Q: The target is the VapC9 PIN-like domain-containing protein from Ignisphaera aggregans.

Target sequence: MMKCVVILDTSALFIVAENLATLDSIYETTSECEVAVIRNVVEELENIAKRGRGRKALLAKWILQNLIPKFKVLDTGFQGRADDAILDYACELMKRGMRSIVVTSDGKVKERALRKGIEIIVYRESEKAFEIL

Starting minibinder: QKKKKKEWVRVELIIYDKDGNEKDEFGLYFDLKHADELLAQFENFLKFLKEELKEEFEEKGWYLKAYARTNSPKGEEVIKVIKKILKKIFGVQ

In silico complex, binder last:
Amino acid sequence: MMKCVVILDTSALFIVAENLATLDSIYETTSECEVAVIRNVVEELENIAKRGRGRKALLAKWILQNLIPKFKVLDTGFQGRADDAILDYACELMKRGMRSIVVTSDGKVKERALRKGIEIIVYRESEKAFEIL
Amino acid sequence: QKKKKKEWVRVELIIYDKDGNEKDEFGLYFDLKHADELLAQFENFLKFLKEELKEEFEEKGWYLKAYARTNSPKGEEVIKVIKKILKKIFGVQ
């Protein structure tokens, strides 16, 4: 059996922060997968949290304190921007014969993932849930 | 496809400065299938806000208002708990 990794991007974490039940939709859709966050996303959240005291900075800090501990944090060896590192890591897992799924609400990340043949989960606002494409 | 209408509560939290200008807004969605867990996370979030903006709330006259609505009788019960949590942490009703 091939292992399965679900990789949350930053946009997905912000959705979860304001709609906490959406985690269930991810788990239900990917019940045999390990849900993880890569270090680059944690670093991105840390940078957002430092930029001020507005809504996004507050949510980023709350995510770091309360959501990130719920997930395995992976050090992948890919450096740079979180979106690049997520897609590079997903491709690497696929080359090893593993299932990898990227969870995002960012249209640019979605487009890049589709071009690379990466399986994605997107947020459907009408359903208040994440769904596999 | 869902065969049953989701029961929910929505809470809008708005933070104002002393002059009534909106400084922040958070929209929170409670799927009532998981009400107990979501209420605990809500309380955690409120405590977090109070501490992170302690100077603003305690010294600069900032204040928080909350608005809640639901599509079900179970949600009205949850709203009562939400109001108790808000009163405990911020003293609002």
């Amino acid at each position: 059996m091939m292992k399965c990794v679900v990789i949350l991007d930053t946009s997905a974490l912000f959705i979860v922060a304001e709609n906490l039940a959406t985690l269930d939709s991810i788990y239900e859709t990917t019940s045999e997968c390990e849900v993880a966050v890569i270090r680059n996303v944690v670093e991105e959240l840390e940078n957002i949290a430092k930029r001020g005291r507005g809504r996004k900075a507050l949510l980023a800090k709350w995510i770091l304190q309360n959501l990130i501990p719920k997930f395995k944090v992976l050090d992948t060896g890919f450096q740079g921007r979180a979106d690049d590192a997520i897609l590079d890591y997903a491709c690497e897992l696929m080359k090893r014969g593993m299932r990898s799924i990227v969870v995002t609400s960012d249209g640019k990340v979605k487009e890049r993932a589709l071009r690379k043949g990466i399986e994605i989960i997107v947020y459907r606002e009408s359903e208040k849930a994440f769904e596999i494409l | 496809q869902k065969k049953k209408k989701k029961e929910w509560v929505r809470v809008e939290l708005i933070i104002y400065d002393k002059d009534g200008n909106e400084k922040d807004e958070f929209g929170l969605y409670f799927d009532l299938k998981h009400a107990d867990e979501l209420l605990a996370q809500f309380e955690n979030f409120l405590k977090f806000l109070k501490e992170e903006l302690k100077e603003e709330f305690e010294e600069k006259g900032w204040y928080l208002k909350a608005y809640a609505r639901t599509n079900s009788p179970k949600g009205e019960e949850v709203i009562k708990v939400i109001k108790k949590i808000l009163k405990k942490i911020f003293g609002v009703q």

A: All structures and binding effects here are computational predictions, not experimental measurements.

Q: The first step edits the binder with Asp24→Tyr, Asp31→Tyr and His34→Tyr. On the target, Asp24 touches Gly54 and Arg55, Asp31 touches Ala21, and His34 hydrogen-bonds to the target's own Asp24. What happens?

A: The design ranks higher, and all three edits carry forward. Tyr24 hydrogen-bonds to the target's Arg53 backbone and lies against Gly54, Arg55 and Leu58. Tyr31 meets target Leu20 and Lys128, and Tyr34 meets Thr22. The broad rings probably cover more surface, though none can be credited alone.

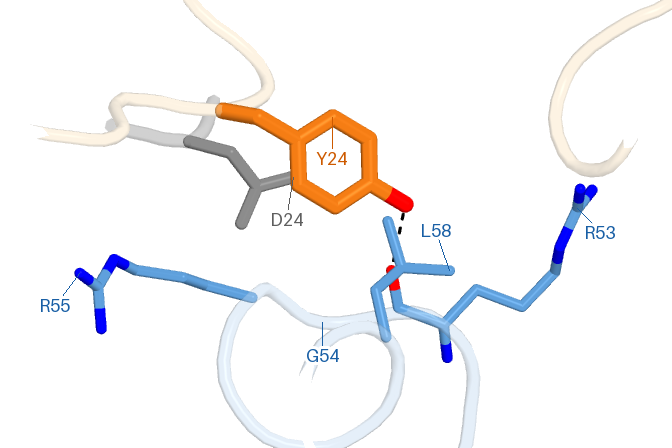
Asp24→Tyr beside Arg53, Gly54, Arg55 and Leu58, with the old side chain gray, the new one orange and target residues blue. Each close-up shows one of several predicted models, with close polar atoms joined by dashes; the text counts only contacts that most of the models share.

Q: What about Tyr31→Leu, Phe45→Met and Glu52→Tyr? In the binder's first helix, Phe45 rests on target Leu59 and Trp62, while Glu52 forms a salt bridge with target Lys61.

A: The predicted effect is strongly negative, so the edits are dropped. Leu31 only grazes the target, Met45 keeps just Trp62, and Tyr52 contacts Arg53 and Leu58 without the salt bridge. Lost ring packing and lost charge pairing may both contribute.

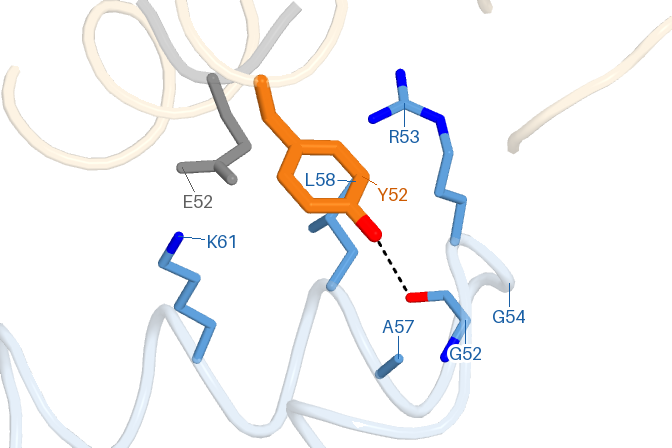
Glu52→Tyr near target Arg53, Leu58 and Lys61.

Q: Next come Leu28→Ser, Glu52→Ser and Glu56→Tyr. Leu28, on the binder's second strand, contacts target Glu18 and Asn19; the glutamates pair with target Lys61 and Arg53, respectively.

A: This ranks far lower than the best design so far. Ser28 shifts to target Leu20, Ser52 skims Leu58, and Tyr56 finds no lasting partner. Both salt bridges disappear, suggesting that this basic patch prefers acidic neighbors.

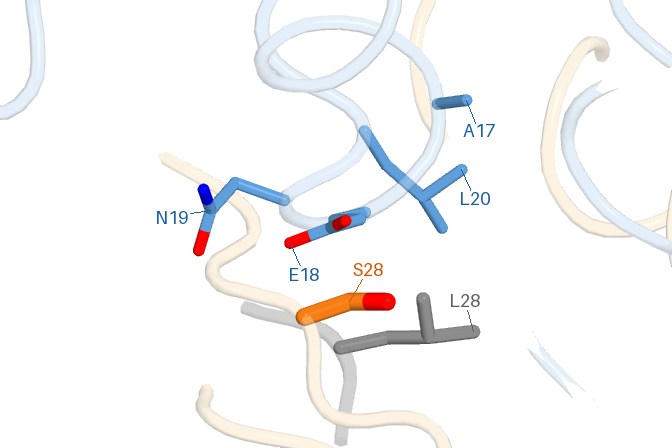
Leu28→Ser near target Glu18, Asn19 and Leu20.

Q: And Glu37→Gly, Gln41→Arg and Glu52→Lys? Glu37 sits near the target's like-charged Asp24, and Gln41 hydrogen-bonds to target Asn19 and the Val16 backbone.

A: It is a much poorer predicted binder. Gly37 loses touch with the target, Arg41 merely brushes Trp62, and Lys52 retains only Leu58. Any relief of repulsion is probably outweighed by lost hydrogen bonds and a positive charge placed near target Lys61.

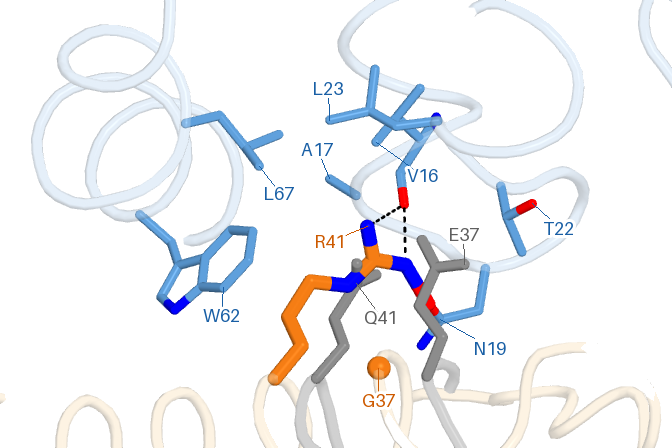
Gln41→Arg and Glu37→Gly near target Val16, Asn19, Thr22 and Trp62.

Q: How do Phe26→His, Leu38→Asn and Leu49→Phe fare? On the target, Phe26 lies against Arg55 and Leu59, Leu38 meets Asn19 and Thr22, and Leu49 just reaches Leu58.

A: They are predicted to be very harmful, and the binder shifts position. Asn38 hydrogen-bonds to target Asp24 and Phe49 settles on Leu58, but His26 hardly reaches Arg55 or Leu59. Making two hydrophobic contacts polar may loosen the fit.

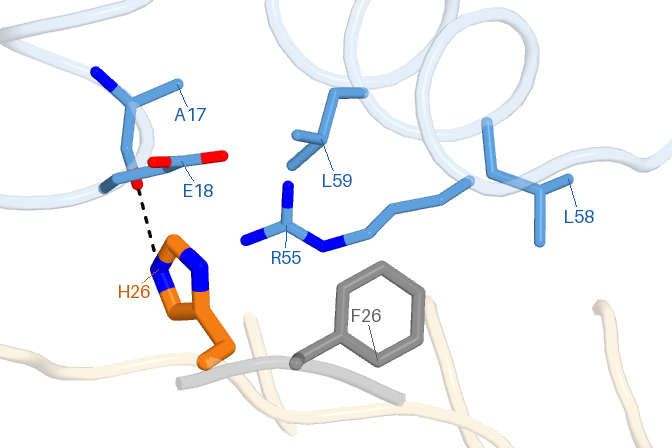
Phe26→His near target Arg55 and Leu59.

Q: Consider Phe45→Met, Phe48→Met and Leu53→Gly. Phe48 spans target Leu58, Lys61, Trp62 and Gln65, sharing Trp62 with Phe45; Leu53 grazes target Arg53 and Leu58.

A: The design ranks far lower, with no reliable placement on the target, so its contacts cannot be read. Flexible methionines may substitute poorly for flat rings, and glycine may weaken the binder's helix.

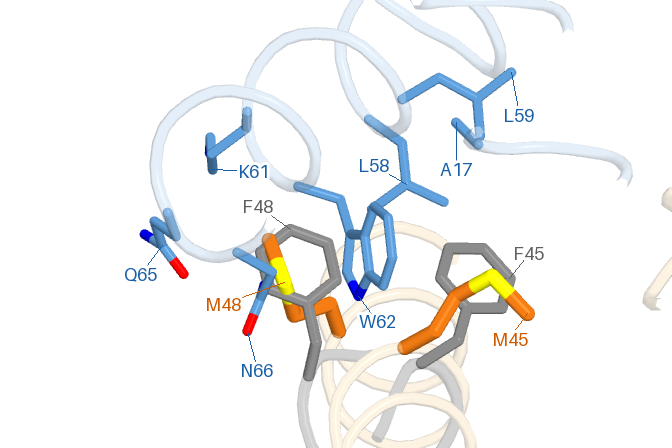
Phe48→Met and Phe45→Met with target Leu58, Leu59, Lys61 and Trp62.

Q: What of Phe26→His, Leu28→Tyr and Phe30→Tyr, all on the second strand? Phe26 and Leu28 start as before, and Phe30 lightly touches target Asn19.

A: The predicted effect is negative. His26 hydrogen-bonds to target Arg55 and still meets Leu59, Tyr28 keeps Asn19 but not Glu18, and Tyr30 hydrogen-bonds to Asn19. The contacts don't explain the drop well, although a polar ring may suit Leu59 less.

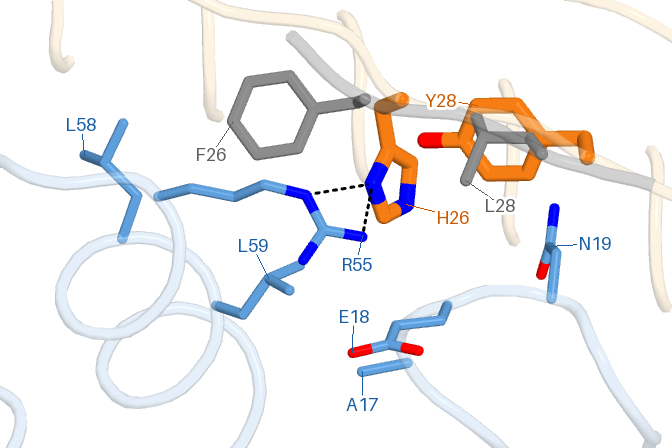
Phe26→His and Leu28→Tyr near target Glu18, Asn19, Arg55 and Leu59.

Q: The next edits are Leu28→His, Ser72→Thr and Glu77→Lys. Only Leu28, at target Glu18 and Asn19, is at the interface.

A: They are predicted to be harmless, but bring no gain and are not kept. His28 still contacts Asn19, and the other two stay clear of the target. Position 28 apparently accepts a polar ring.

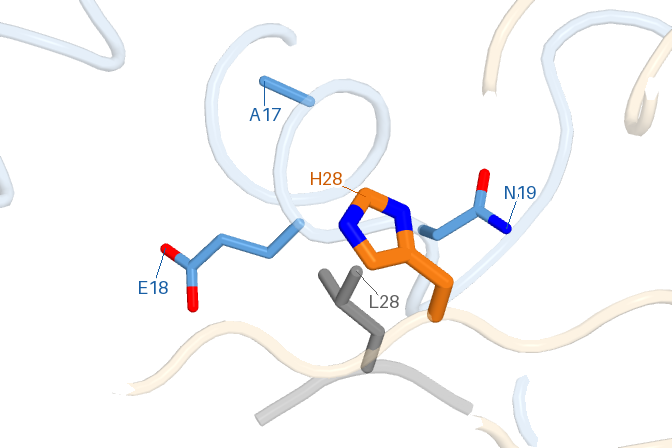
Leu28→His near target Glu18 and Asn19.

Q: How about Tyr24→Met, Gly27→Gln and Glu37→Tyr? Tyr24 covers target Arg53 through Arg55 and Leu58, Gly27 skims target Glu18 and Arg55, and Glu37 neighbors target Asp24.

A: This is a poorer predicted binder. Met24 retains only Leu58, Gln27 adds little, and Tyr37 reaches target Thr22. Methionine has neither tyrosine's flat face nor its hydroxyl, a plausible source of the loss.

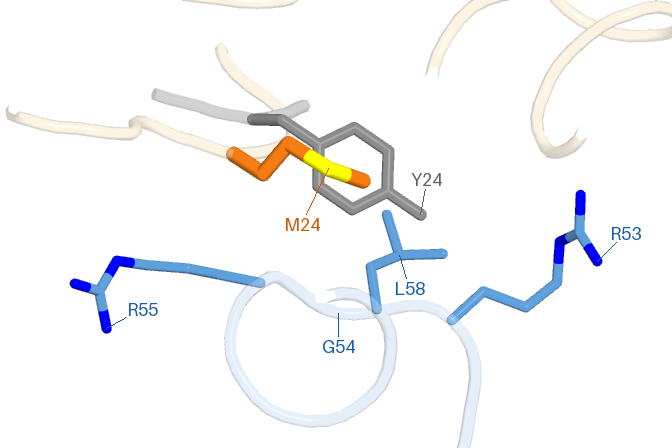
Tyr24→Met near target Arg53, Gly54, Arg55 and Leu58.

Q: What follows from Tyr34→Phe and Phe48→Gln? Tyr34, in a binder loop, touches target Thr22, and Phe48 lies along the target's Trp62 helix.

A: The predicted effect is large and negative. Phe34 keeps Thr22. Gln48 keeps Trp62 and hydrogen-bonds to target Asn66, but gives up Leu58, Lys61 and Gln65. That lost packing is the likelier cause.

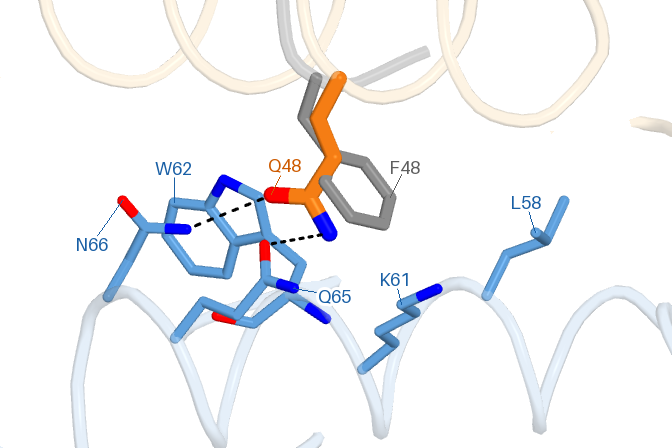
Phe48→Gln near target Leu58, Lys61, Trp62 and Asn66.

Q: Now take Lys5→Asp and Leu38→Phe. Lys5 has no stable target contact, while Leu38 meets target Asn19 and Thr22.

A: The result is a better predicted binder and becomes the best design so far. Asp5 stays unengaged, while Phe38 and the binder's Leu28 both meet target Leu20. Tyr31 now hydrogen-bonds to the target's Ser126 backbone. Better burial of Leu20 is a likely explanation, though the edits are not separated.

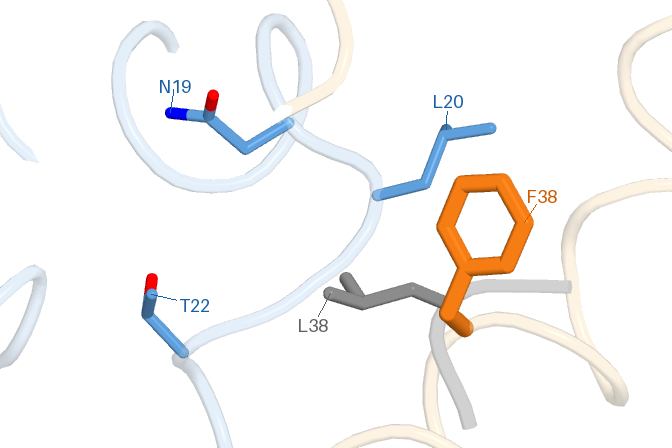
Leu38→Phe near target Asn19, Leu20 and Thr22.

Q: On that design, what do Lys2→Arg, Lys33→Leu and Phe45→Gln do? Lys2 is unengaged, Lys33 pairs with target Glu28, and Phe45 now contacts target Leu20, Leu59 and Trp62.

A: They are predicted to be strongly harmful. Arg2 and Leu33 make no steady contact, so the salt bridge goes. Gln45 keeps Trp62 and hydrogen-bonds to the target's Ala17 backbone, but leaves both leucines. An amide probably suits this hydrophobic patch poorly.

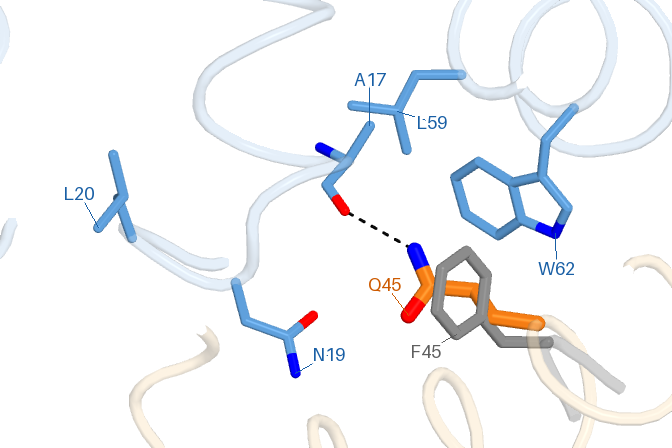
Phe45→Gln near target Ala17, Leu20, Leu59 and Trp62.

Q: And Tyr24→Ile, Glu37→Met and Phe42→Lys? Tyr24 still bonds to the target's Arg53 backbone, Glu37 now hydrogen-bonds to the backbone of target Thr22, Leu23 and Asp24, and Phe42 brushes target Leu20.

A: The design ranks much lower. Ile24 keeps only Arg55, Met37 scarcely reaches Asp24, and Lys42 grazes target Ala17 and Glu18. Glu37's carboxylate seems to cap the start of a target helix, which methionine cannot do; that may be part of the loss.

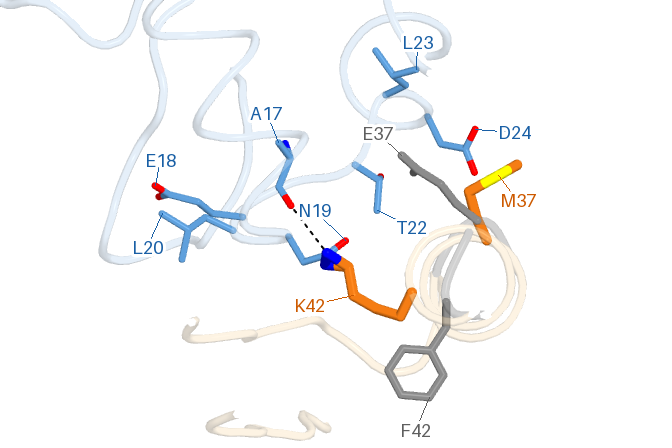
Glu37→Met and Phe42→Lys near target Leu20, Thr22, Leu23 and Asp24.

Q: What about Lys6→Leu, Asn44→Gln and Phe45→Tyr? Lys6 forms a salt bridge with target Glu127, Asn44 touches target Trp62, and Phe45 sits in its hydrophobic patch.

A: Together they have a negative predicted effect. Gln44 and Tyr45 keep the same partners, while Leu6 loses Glu127. The missing salt bridge or a hydroxyl among hydrophobic groups could be responsible.

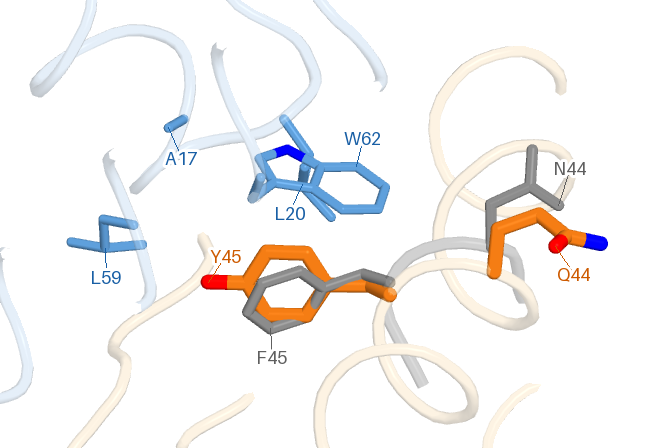
Phe45→Tyr and Asn44→Gln near target Leu20, Leu59 and Trp62.

Q: Then come Gly27→Asp, Leu28→His and Gln41→Asn. Gly27 skims target Glu18 and Asn19, Leu28 contacts target Asn19 and Leu20, and Gln41 now only brushes the area around target Leu20 and Trp62.

A: These are predicted to be helpful and carry forward. Asp27 lightly touches the same residues plus target Arg55. His28 adds a hydrogen bond to the Glu18 backbone, and Asn41 bonds to the Leu20 backbone while nestling against Leu20 and Trp62. The shorter amide may simply fit better.

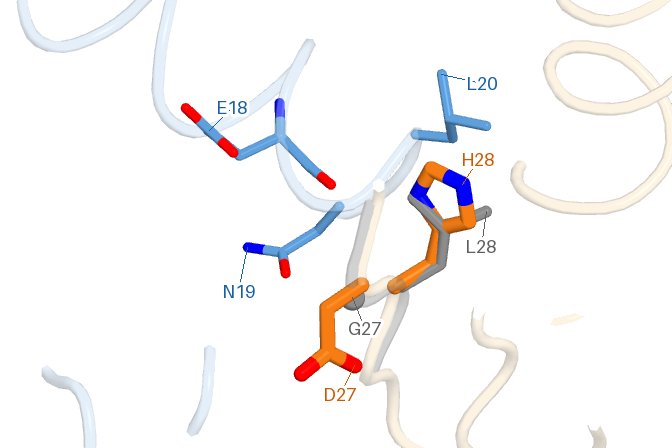
Leu28→His and Gly27→Asp near target Glu18, Asn19 and Leu20.

Q: How do Asp5→Lys, His28→Leu and Asn44→Ser compare? Asp5 is unengaged, His28 has that Glu18 bond, and Asn44 grazes target Trp62 and Asn66.

A: The design ranks about level, so the best design so far stands. Lys5 stays unengaged, Leu28 keeps Asn19 and Leu20 without the bond, and Ser44 hydrogen-bonds to Trp62 and Asn66. Neither Asp5 nor His28 seems essential, unless Ser44 compensates.

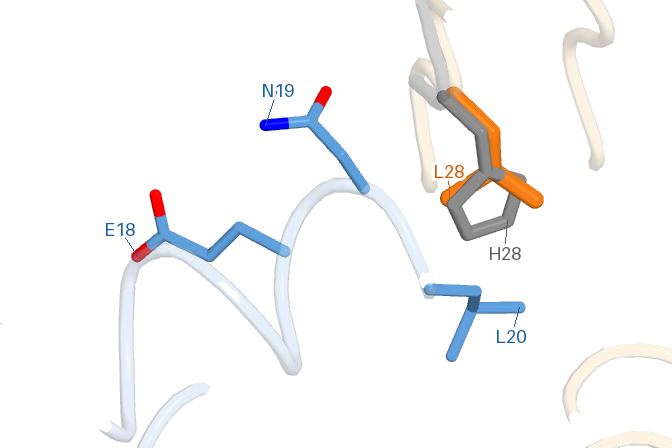
His28→Leu near target Glu18, Asn19 and Leu20.

Q: What happens with Tyr29→Asn, Tyr34→Ile and Asn41→Ile? Tyr29 rests on target Lys128, Tyr34 covers target Thr22, Asp24 and Ser25, and Asn41 bonds to the target's Leu20 backbone.

A: This is a far poorer predicted binder. Asn29 trades Lys128 for hydrogen bonds to target Glu18 and Asn19, Ile34 moves to Leu20, and Ile41 retains the packing but not the bond. The binder's His28 also loses its contacts, suggesting a wider rearrangement.

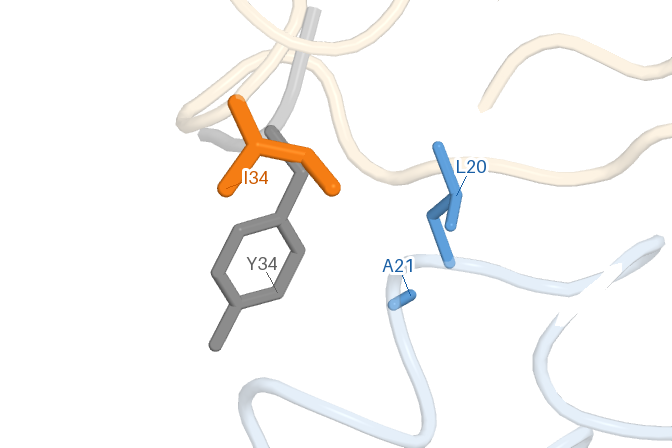
Tyr34→Ile near target Leu20 and Ala21, with the old binder overlaid on the new pose.

Q: And Phe48→Tyr with Glu52→Asn? Phe48 still spans target Leu58, Lys61, Trp62 and Gln65, and Glu52 pairs with Lys61.

A: The design ranks lower. Tyr48 hydrogen-bonds to the Leu58 backbone but loses Gln65. Asn52 makes only a neutral hydrogen bond to Lys61, and the binder's Glu56 loses its salt bridge to target Arg53. Weaker charge pairing is a plausible reason.

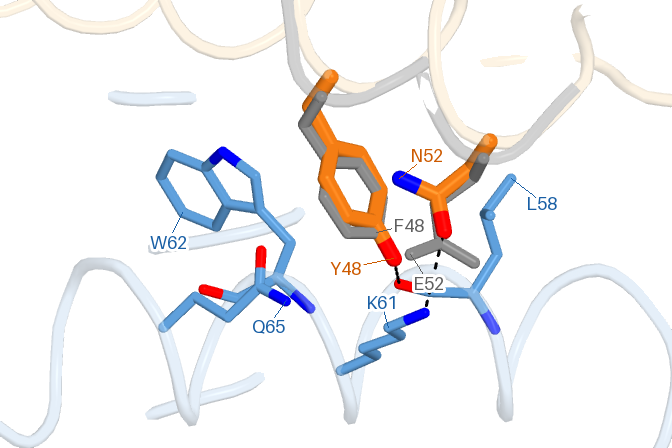
Phe48→Tyr and Glu52→Asn near target Leu58, Lys61, Trp62 and Gln65.

Q: Which design is best overall?

A: The one carrying Lys5→Asp, Asp24→Tyr, Gly27→Asp, Leu28→His, Asp31→Tyr, His34→Tyr, Leu38→Phe and Gln41→Asn. It is a far better predicted binder than the start, with a confidently modelled interface.

Its sequence: QKKKDKEWVRVELIIYDKDGNEKYEFDHYFYLKYADEFLANFENFLKFLKEELKEEFEEKGWYLKAYARTNSPKGEEVIKVIKKILKKIFGVQ

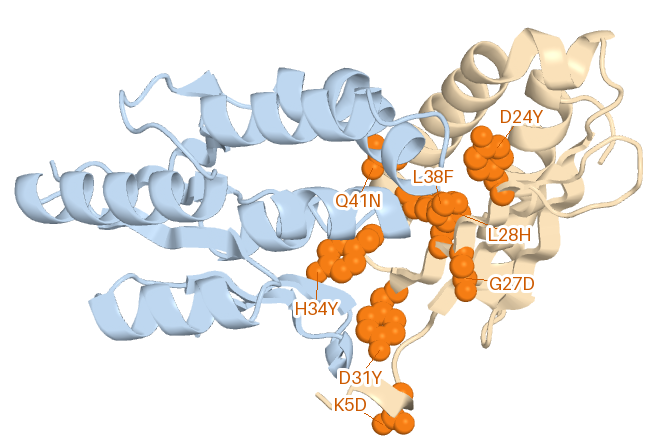
The whole complex, with the target pale blue, the binder pale orange and side chains that differ from the start as orange spheres.

Q: What does this target want from a binder?

A: The predictions favor phenylalanines at binder positions 26, 38, 45 and 48, covering the target's Leu20, Leu58, Leu59 and Trp62. Around them they favor tyrosines: Tyr24 by target Arg55, Tyr29 and Tyr31 by target Lys128, and Tyr34 by target Thr22.

They also favor Glu37 and Asn41 bonding to the target's backbone, Glu52 and Glu56 facing target Lys61 and Arg53, and Lys6 and Lys33 facing target Glu127 and Glu28. Position 28 accepts leucine or histidine.

Because edits came in groups, single-position preferences remain inferences. Still, the predictions argue against removing Glu52's charge, replacing the interface rings with smaller or flexible side chains, or trading broad packing for an isolated hydrogen bond.